# Fitting a minibinder to a WYL domain

A hydrophobic patch beside an exposed β-strand poses a double chemical problem. Side chains must displace water from the patch, while backbone groups that lose their water need hydrogen-bond partners. The target here, a WYL domain-containing protein from Romboutsia, offered such a site. All structures and binding effects described were computed, not measured.

Target sequence: MTFNYCDYNYKKELVYRTYKDSQDKKQYTVTPIGLILKEDHYYLVTIHNKYNDLTNYRVDRMKDVIVLDEDGRSLKEIKGYEDGKFNAAIYAKKNFKMFSGDDCEVVLRINKNLLNLVIDELGDDVKLHKIDDDTFQASFNAQYGTGLTKWVLQLGADANVISPAELREDVRKSLEDMIKLYR

Starting minibinder, 73 residues: SEREARRERARALLPQFLSEGGDNPEQRAVRSEFSDEDLRELAAEDPALALFLMLLSAGPEDGSPPFYVDRSR

Structure prediction before any mutation:
């Protein structure tokens, strides 16, 4: 199938992505393999015609959708999918939590008022230990990267990264940059 | 019109079909009402429904359905 893909502008209008230095709408050619509903948005999981990886697109940001009368790419061409099997639930867990994975173990010290949020977002993947009536240790495995740093930052002052040291440093640097905006 | 009524029936069932995760007689019956041409036309107006119906035809023969509802917040 082919489509054009859009981003929102500041007026909340969908604007077509274009080729570099062009007014020509960028055309995406993909093989659909799955459909995921998350937070009232549909996400199409696809194989790109040129890349050997899976990509997902917001369906509400797709325009000019054309279903081709051509055979798509085989999922067996993709690393990790050589058996030709796709599991949408596993894909969603890996790809819609920007920090899902086993790259590192994260240890947080959190205030009790974050227990609901942490349990809602991490579920059975988080281990919780009581430190005192107001304070808990939360540990979970995650993919190290900007998604993890952003998730930690949204917790605010009620969360303290104990480890890994790289994540603690990333959070500290982000807070330094942010405080400069509020001076 | 019959075309619009068919689309409306399929659209009303879409949330249930996604939650059930795939291949049952009701879903096959709804899918059978759409030709490939019907799906191409539908894709311009309701791409989520069109993509759902397309993926029903290509449903996994030996694995989990190609659909998932993420209820996390």
């Amino acid at each position: 199938m082919t489509f054009n893909y859009c981003d929102y502008n500041y007026k909340k209008e969908l604007v077509y992505r274009t080729y570099k230095d062009s007014q020509d709408k960028k055309q995406y050619t993909v093989t659909p393999i799955g459909l995921i509903l998350k937070e009232d948005h549909y996400y199409l999981v696809t194989i790109h015609n040129k890349y050997n990886d899976l990509t997902n697109y917001r369906v509400d940001r797709m325009k000019d959708v054309i279903v081709l009368d051509e055979d798509g790419r085989s999922l067996k061409e993709i690393k990790g999918y050589e058996d030709g099997k796709f599991n949408a639930a596993i894909y969603a867990k890996k790809n819609f939590k920007m920090f899902s994975g086993d790259d590192c173990e994260v240890v947080l010290r959190i205030n009790k008022n974050l227990l609901n949020l942490v349990i809602d977002e991490l579920g059975d993947d988080v281990k919780l230990h009581k430190i005192d009536d107001d304070t808990f240790q939360a540990s979970f495995n995650a993919q190290y990267g900007t998604g993890l740093t952003k998730w930690v930052l949204q917790l605010g002052a009620d969360a303290n990264v104990i480890s890994p040291a790289e994540l603690r440093e990333d959070v500290r640097k982000s807070l330094e940059d942010m405080i400069k905006l509020y001076r | 019109s019959e075309r619009e009524a068919r689309r409306e029936r399929a659209r009303a069932l879409l949330p249930q079909f996604l939650s059930e995760g795939g291949d049952n007689p009701e879903q096959r019956a709804v899918r059978s009402e759409f030709s490939d041409e019907d799906l191409r036309e539908l894709a311009a107006e309701d791409p989520a429904l069109a993509l759902f119906l397309m993926l029903l035809s290509a449903g996994p023969e030996d694995g989990s359905p190609p659909f998932y509802v993420d209820r996390s917040r």

At the start, the binder's Pro66, Tyr68 and Asp70 formed backbone hydrogen bonds with the target strand at Leu35 and Leu37. Binder helix 4 covered the neighbouring patch, and helix 1 reached target Tyr42. Each variant was made from, and compared with, the best design so far, called the template.

## The paired strands and their surroundings

L18V+V69E was flagged for lower predicted affinity. In helix 1, Val18 kept leucine's contacts with target Leu37 and Tyr42 and added Leu35. On the binder strand, however, Glu69 lost valine's contact with target Leu37, and the binder moved, breaking its backbone bonds to Leu35. A charge beside leucine was a plausible cause, although the swaps were not separated.

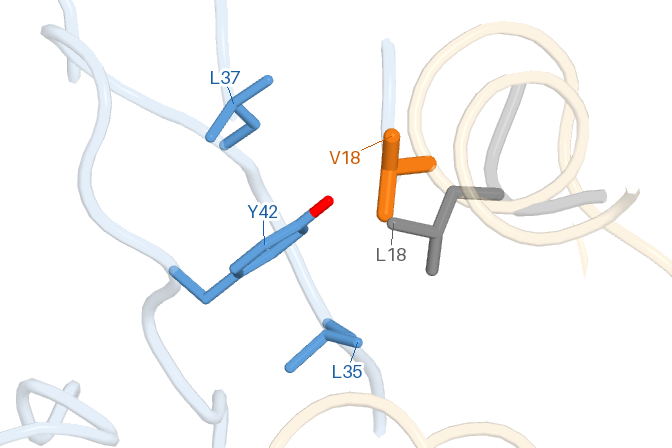
L18V near target Leu35, Leu37 and Tyr42, with the old binder laid onto the new pose (old side chain gray, new orange, target blue). These views use one predicted model apiece and draw its polar contacts as dashes; the text goes by what most predictions agree on, which may be fewer bonds.

Once F52K was made, the predicted interaction was severely undermined. Phe52 in helix 4 had only grazed target Leu35, yet with lysine no reliable binding arrangement emerged. The ring may have supported the binder's own fold, a job poorly suited to a charged side chain.

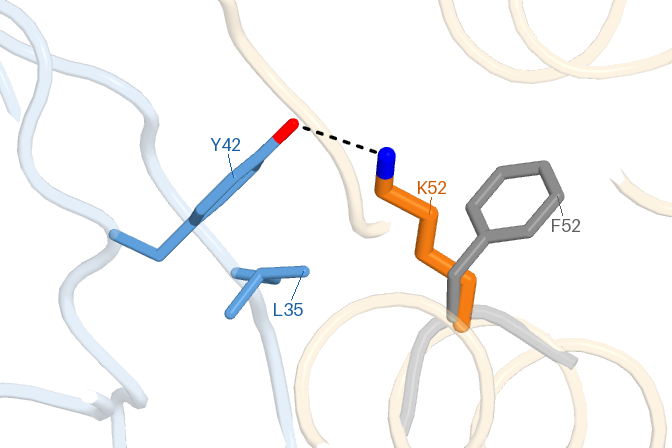
F52K with target Leu35 and Tyr42.

For Y68W, the model returned impaired binding. Tryptophan kept this strand position's backbone bonds and, like tyrosine, lay against target Ile36, Ala88, Ala89 and Ala92. The contacts did not explain the loss, though the larger ring may have fitted less comfortably.

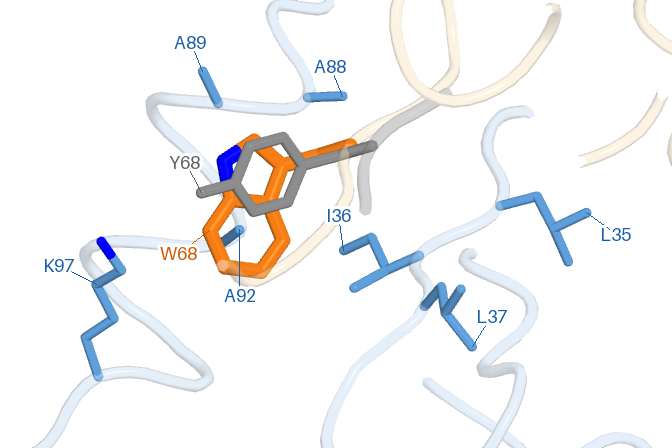
Y68W with target Leu35, Ile36, Leu37, Ala88, Ala89 and Ala92.

D70M+R73V lowered predicted affinity. Met70 kept the backbone bond to target Leu37 and reached Ala92, Phe96 and Lys97, but gave up aspartate's salt bridge with Lys38. Terminal position 73 remained marginal, and binder Tyr68 lost target Ile36. The added hydrophobic contact may not have repaid the lost charge pair, though either swap could have contributed.

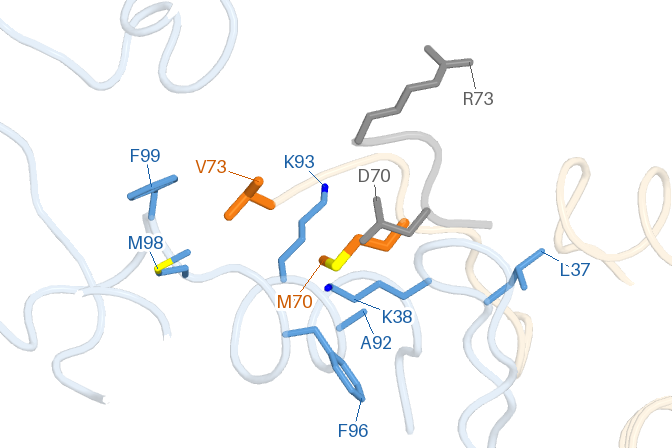
D70M+R73V with target residues including Leu37, Lys38, Ala92 and Phe96.

## The helices around target Leu35 and Tyr42

With A48L in place, the modelled interaction was strengthened. Alanine in helix 4 had touched only target Tyr42, whereas leucine also reached Leu35 and Val59. It probably filled a hydrophobic gap, outweighing the contacts lost between binder Leu18 and target Leu37 and between binder Pro47 and target Val59. This variant became the template.

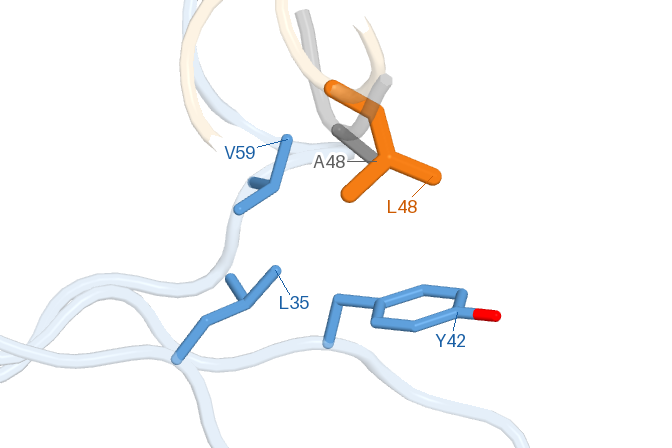
A48L with target Leu35, Tyr42 and Val59.

The model gave greatly impaired binding for L55F+F67K. In helix 4, Phe55 retained leucine's contacts with target Pro32 through Leu35 and added Leu44. On the binder strand, Lys67 abandoned phenylalanine's contact with target Leu35, and the binder docked differently. Either extra bulk or the new charge could have been responsible.

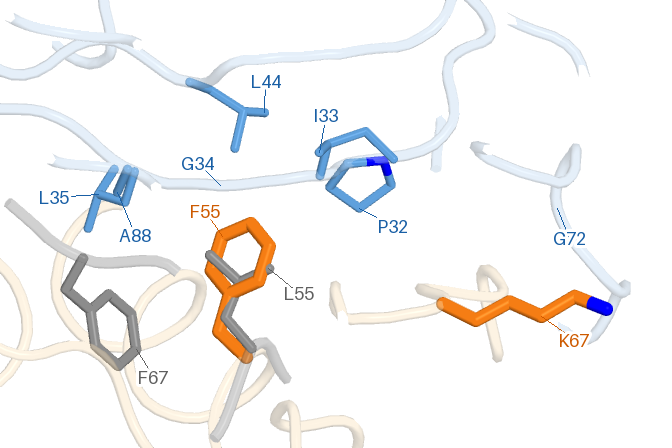
L55F+F67K with target Pro32 through Leu35, Leu44, Gly72 and Ala88.

L18A+N24L registered a large rise in predicted affinity. Shortening residue 18 left it only brushing target Tyr42 and Leu37, while loop position 24 had no lasting target contact before or after. Binder Phe17 now settled against target Leu37 and Tyr42, and binder Phe52 against Leu35, as binder Leu14 withdrew from Tyr42. Alanine may have made room for this rearrangement, but neither swap was tested alone. Both joined A48L in the template.

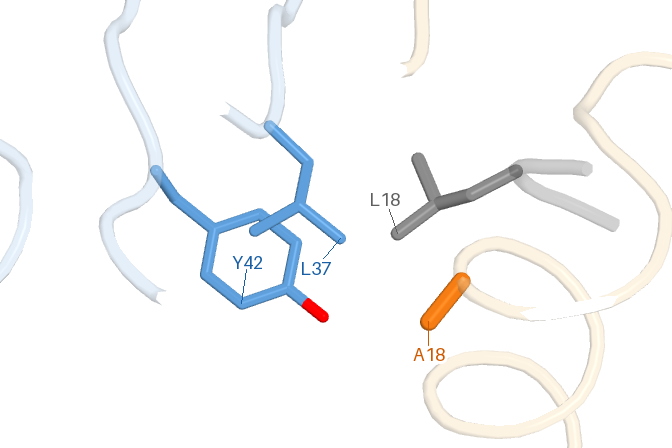
L18A near target Leu37 and Tyr42, with the old binder laid onto the new pose.

## The loop before the binder strand

After P66V, the predicted interaction stayed about as strong as the template's. Valine preserved the backbone bond to target Leu35 and touched Phe86, while binder Pro65 gained contacts with target Asn87 and Ala88. These additions brought no evident benefit, and proline was retained.

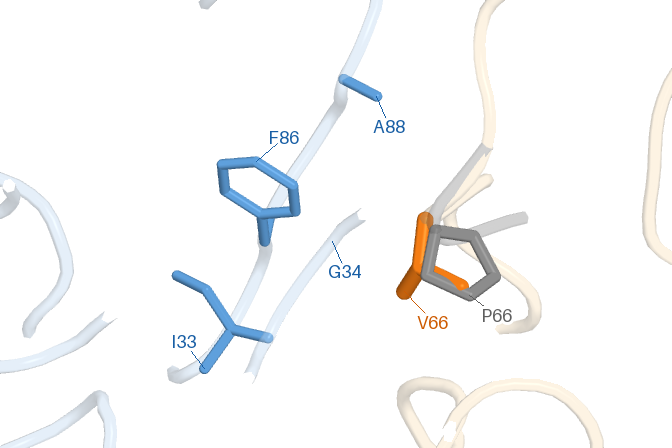
P66V with target Ile33, Gly34, Phe86 and Ala88.

## Helix 4 and its neighbours

Modelling L51A gave impaired binding. Leucine in helix 4 had nestled among target Met1, Leu44 and Val59, but alanine scarcely reached the first two and missed Val59. Although binder Met54 picked up target Met1, the small methyl group probably left this hollow underfilled.

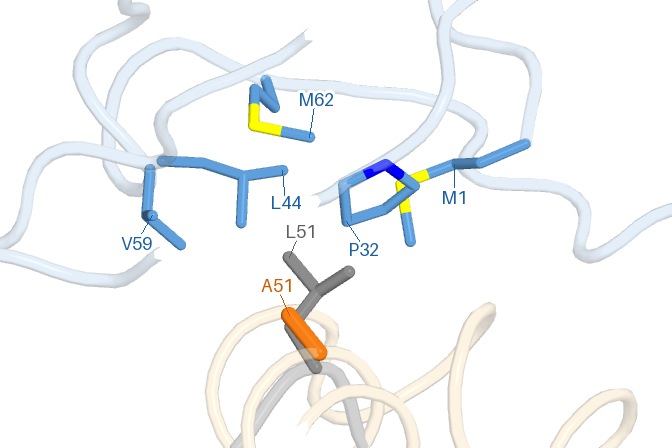
L51A with target Met1, Pro32, Leu44, Val59 and Met62.

L51V+P66V came back with lower predicted affinity. Val51 held target Met1 and Leu44 but lost Val59, and Val66 kept its backbone bond. Binder Gln16 gained hydrogen bonding to target Tyr42, while binder Phe17 left Leu37 and Tyr42 and binder Phe52 left Leu35. Losing this aromatic cover may have outweighed the polar gain.

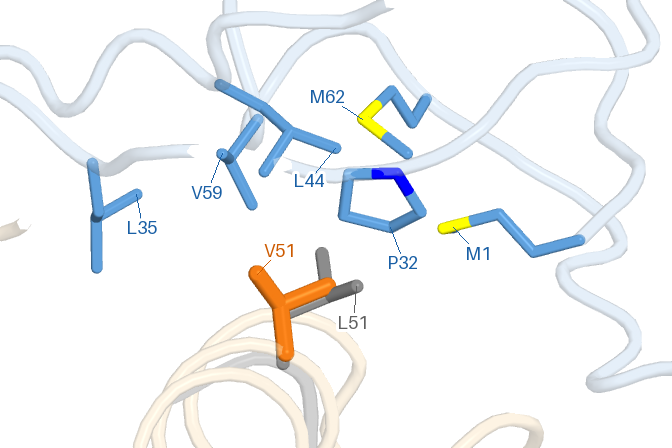
L51V with target residues including Met1, Leu44 and Val59.

Once M54L+V69E was introduced, the computed interaction was badly weakened. Leu54 in helix 4 touched target Val67 as methionine had, but Glu69 again lost target Leu37. The binder slid, and its Phe17 traded target Leu37 and Tyr42 for Leu35, which binder Phe52 released. The recurring displacement cast suspicion on glutamate without isolating it.

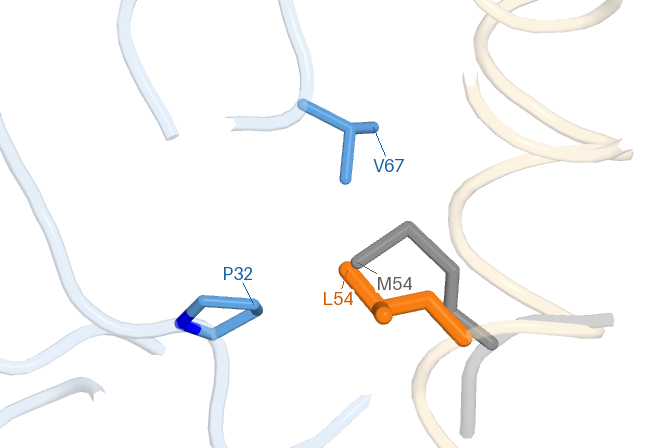
M54L with target Pro32 and Val67.

The model predicted impaired binding for L55V. Valine still covered target Pro32, Ile33 and Gly34 but fell short of Leu35, which binder Leu48 also lost. New contacts from binder Leu51 and Met54 did not compensate, suggesting that leucine's reach mattered here.

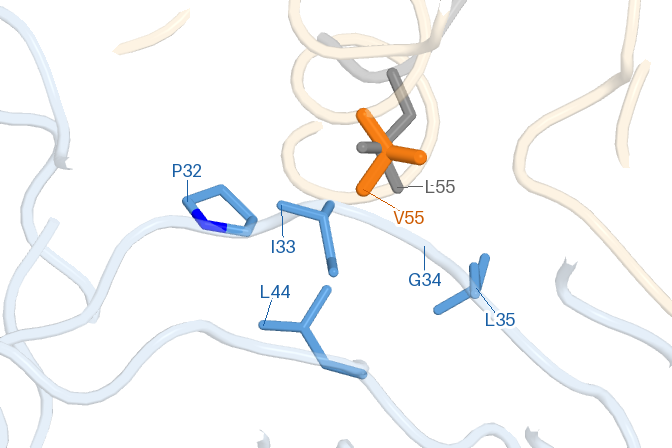
L55V with target Pro32 through Leu35 and Leu44.

L42I+A58R showed a steep fall in predicted affinity. Binder position 42, in helix 3, made no persistent target contact in either form, and Arg58 in helix 4 merely skimmed target Leu68 and Glu70, which alanine had not engaged. Yet binder Phe17 and Phe52 lost their target contacts. The effect was probably indirect, perhaps through the packing between the binder's helices.

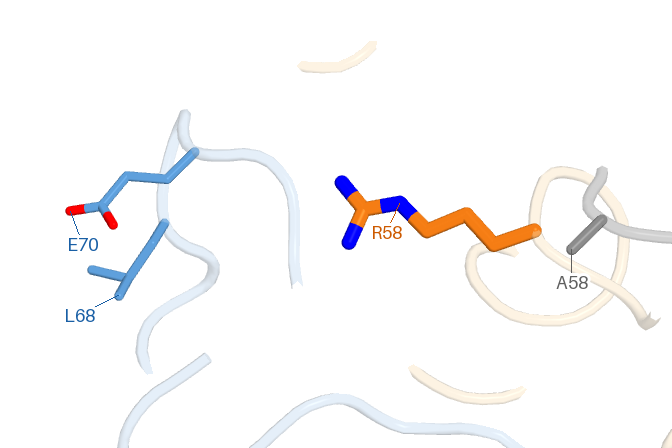
A58R with target Leu68 and Glu70.

With L51V alone, the modelled interaction was essentially preserved, and the template stayed unchanged. Valine gave up target Val59 but held Met1 and Leu44, apparently filling enough space where alanine had not. Thus L51V and P66V were each tolerated separately, although together they had weakened predicted binding.

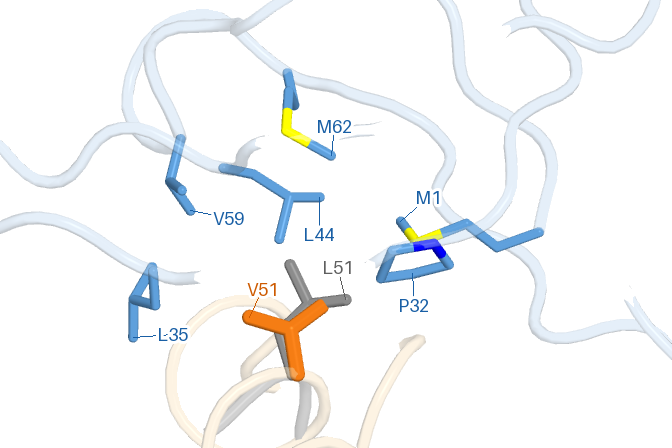
L51V with target Met1, Pro32, Leu35, Leu44, Val59 and Met62.

For L55V+V69E, modelled binding was strongly impaired. Val55 missed target Leu35, Glu69 lost target Leu37, and the binder was displaced, pulling its Phe17 off Leu37 and Tyr42. The penalty exceeded that of L55V alone, supporting the inference that a carboxylate was ill suited beside Leu37.

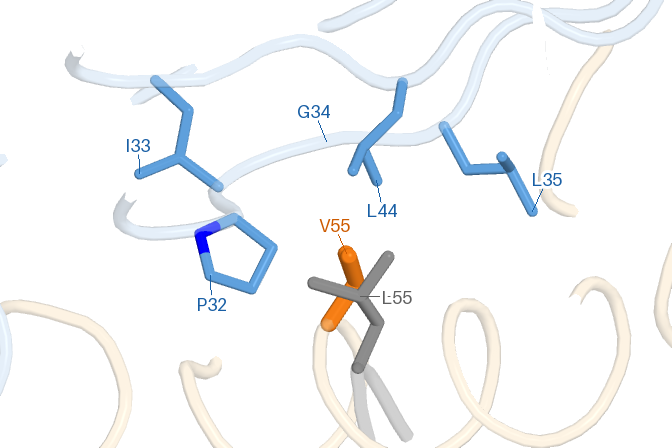
L55V with target Pro32, Ile33, Gly34, Leu35 and Leu44.

## The hydrophobic cluster at target Leu35 and Leu37

L14I was flagged for much lower predicted affinity. Isoleucine in helix 1 pressed against target Tyr42, which leucine had only brushed, but binder Phe17 lost target Leu37 and binder Phe52 lost Leu35. Branching close to the backbone may have disturbed the helix and misplaced those rings.

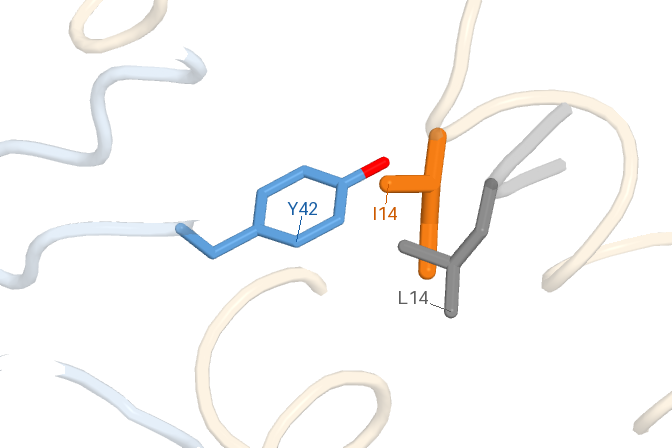
L14I with target Tyr42.

Once L55V+P66V was made, the predicted interaction was sharply undermined. Val66 kept its backbone bond, but binder Val55 and Leu48 both lost target Leu35, as with L55V alone. Binder Phe17 also let go of target Leu37, which may explain the greater penalty. Again P66V, neutral by itself, proved costly in combination.

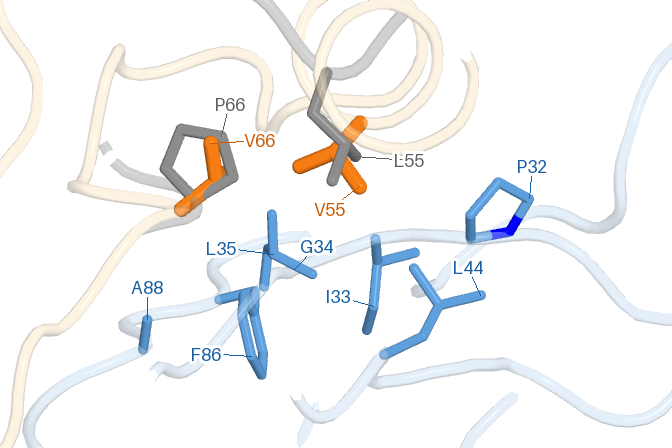
L55V+P66V with target Pro32 through Leu35, Leu44, Phe86 and Ala88.

## What the site asks of a binder

The best design carried L18A+N24L+A48L. Its predicted binding was far better than the starting design's, and its interface was modelled with confidence.

Final sequence: SEREARRERARALLPQFASEGGDLPEQRAVRSEFSDEDLRELAAEDPLLALFLMLLSAGPEDGSPPFYVDRSR

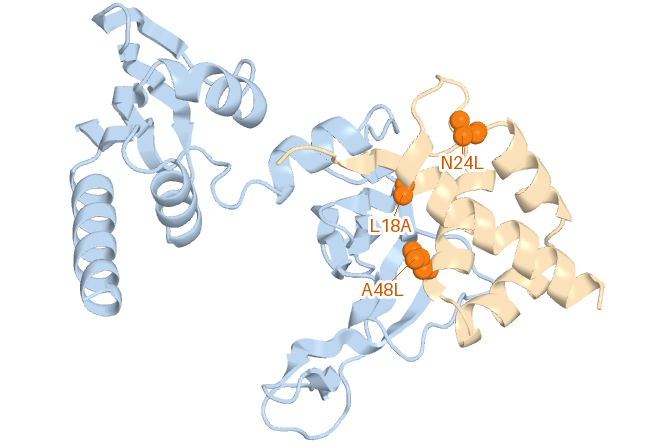
The final complex, with the target pale blue, the binder pale orange and side chains that differ from the start as orange spheres.

The predictions favored a binder strand hydrogen-bonded to the backbone of target Leu35 and Leu37. On it they favored Tyr68 over tryptophan against the target's alanine-rich helix. Hydrophobic Phe67 and Val69 beside the two target leucines, and Asp70 opposite target Lys38, were also preferred, though they were changed only alongside other swaps.

In binder helix 4, the preference was for leucine at 48 and 55, both reaching target Leu35, phenylalanine at 52, and leucine or valine at 51 against target Met1 and Leu44. In helix 1, it was for Phe17 lying across target Leu37 and Tyr42, an arrangement that appeared with Ala18 and Leu24.

The predictions argued against charge at binder position 52, and probably at 67 and 69, and against alanine at 51, valine at 55 and isoleucine at 14. They also warned against assuming that individually neutral swaps could be combined, or that a new contact was worth dislodging Phe17 and Phe52.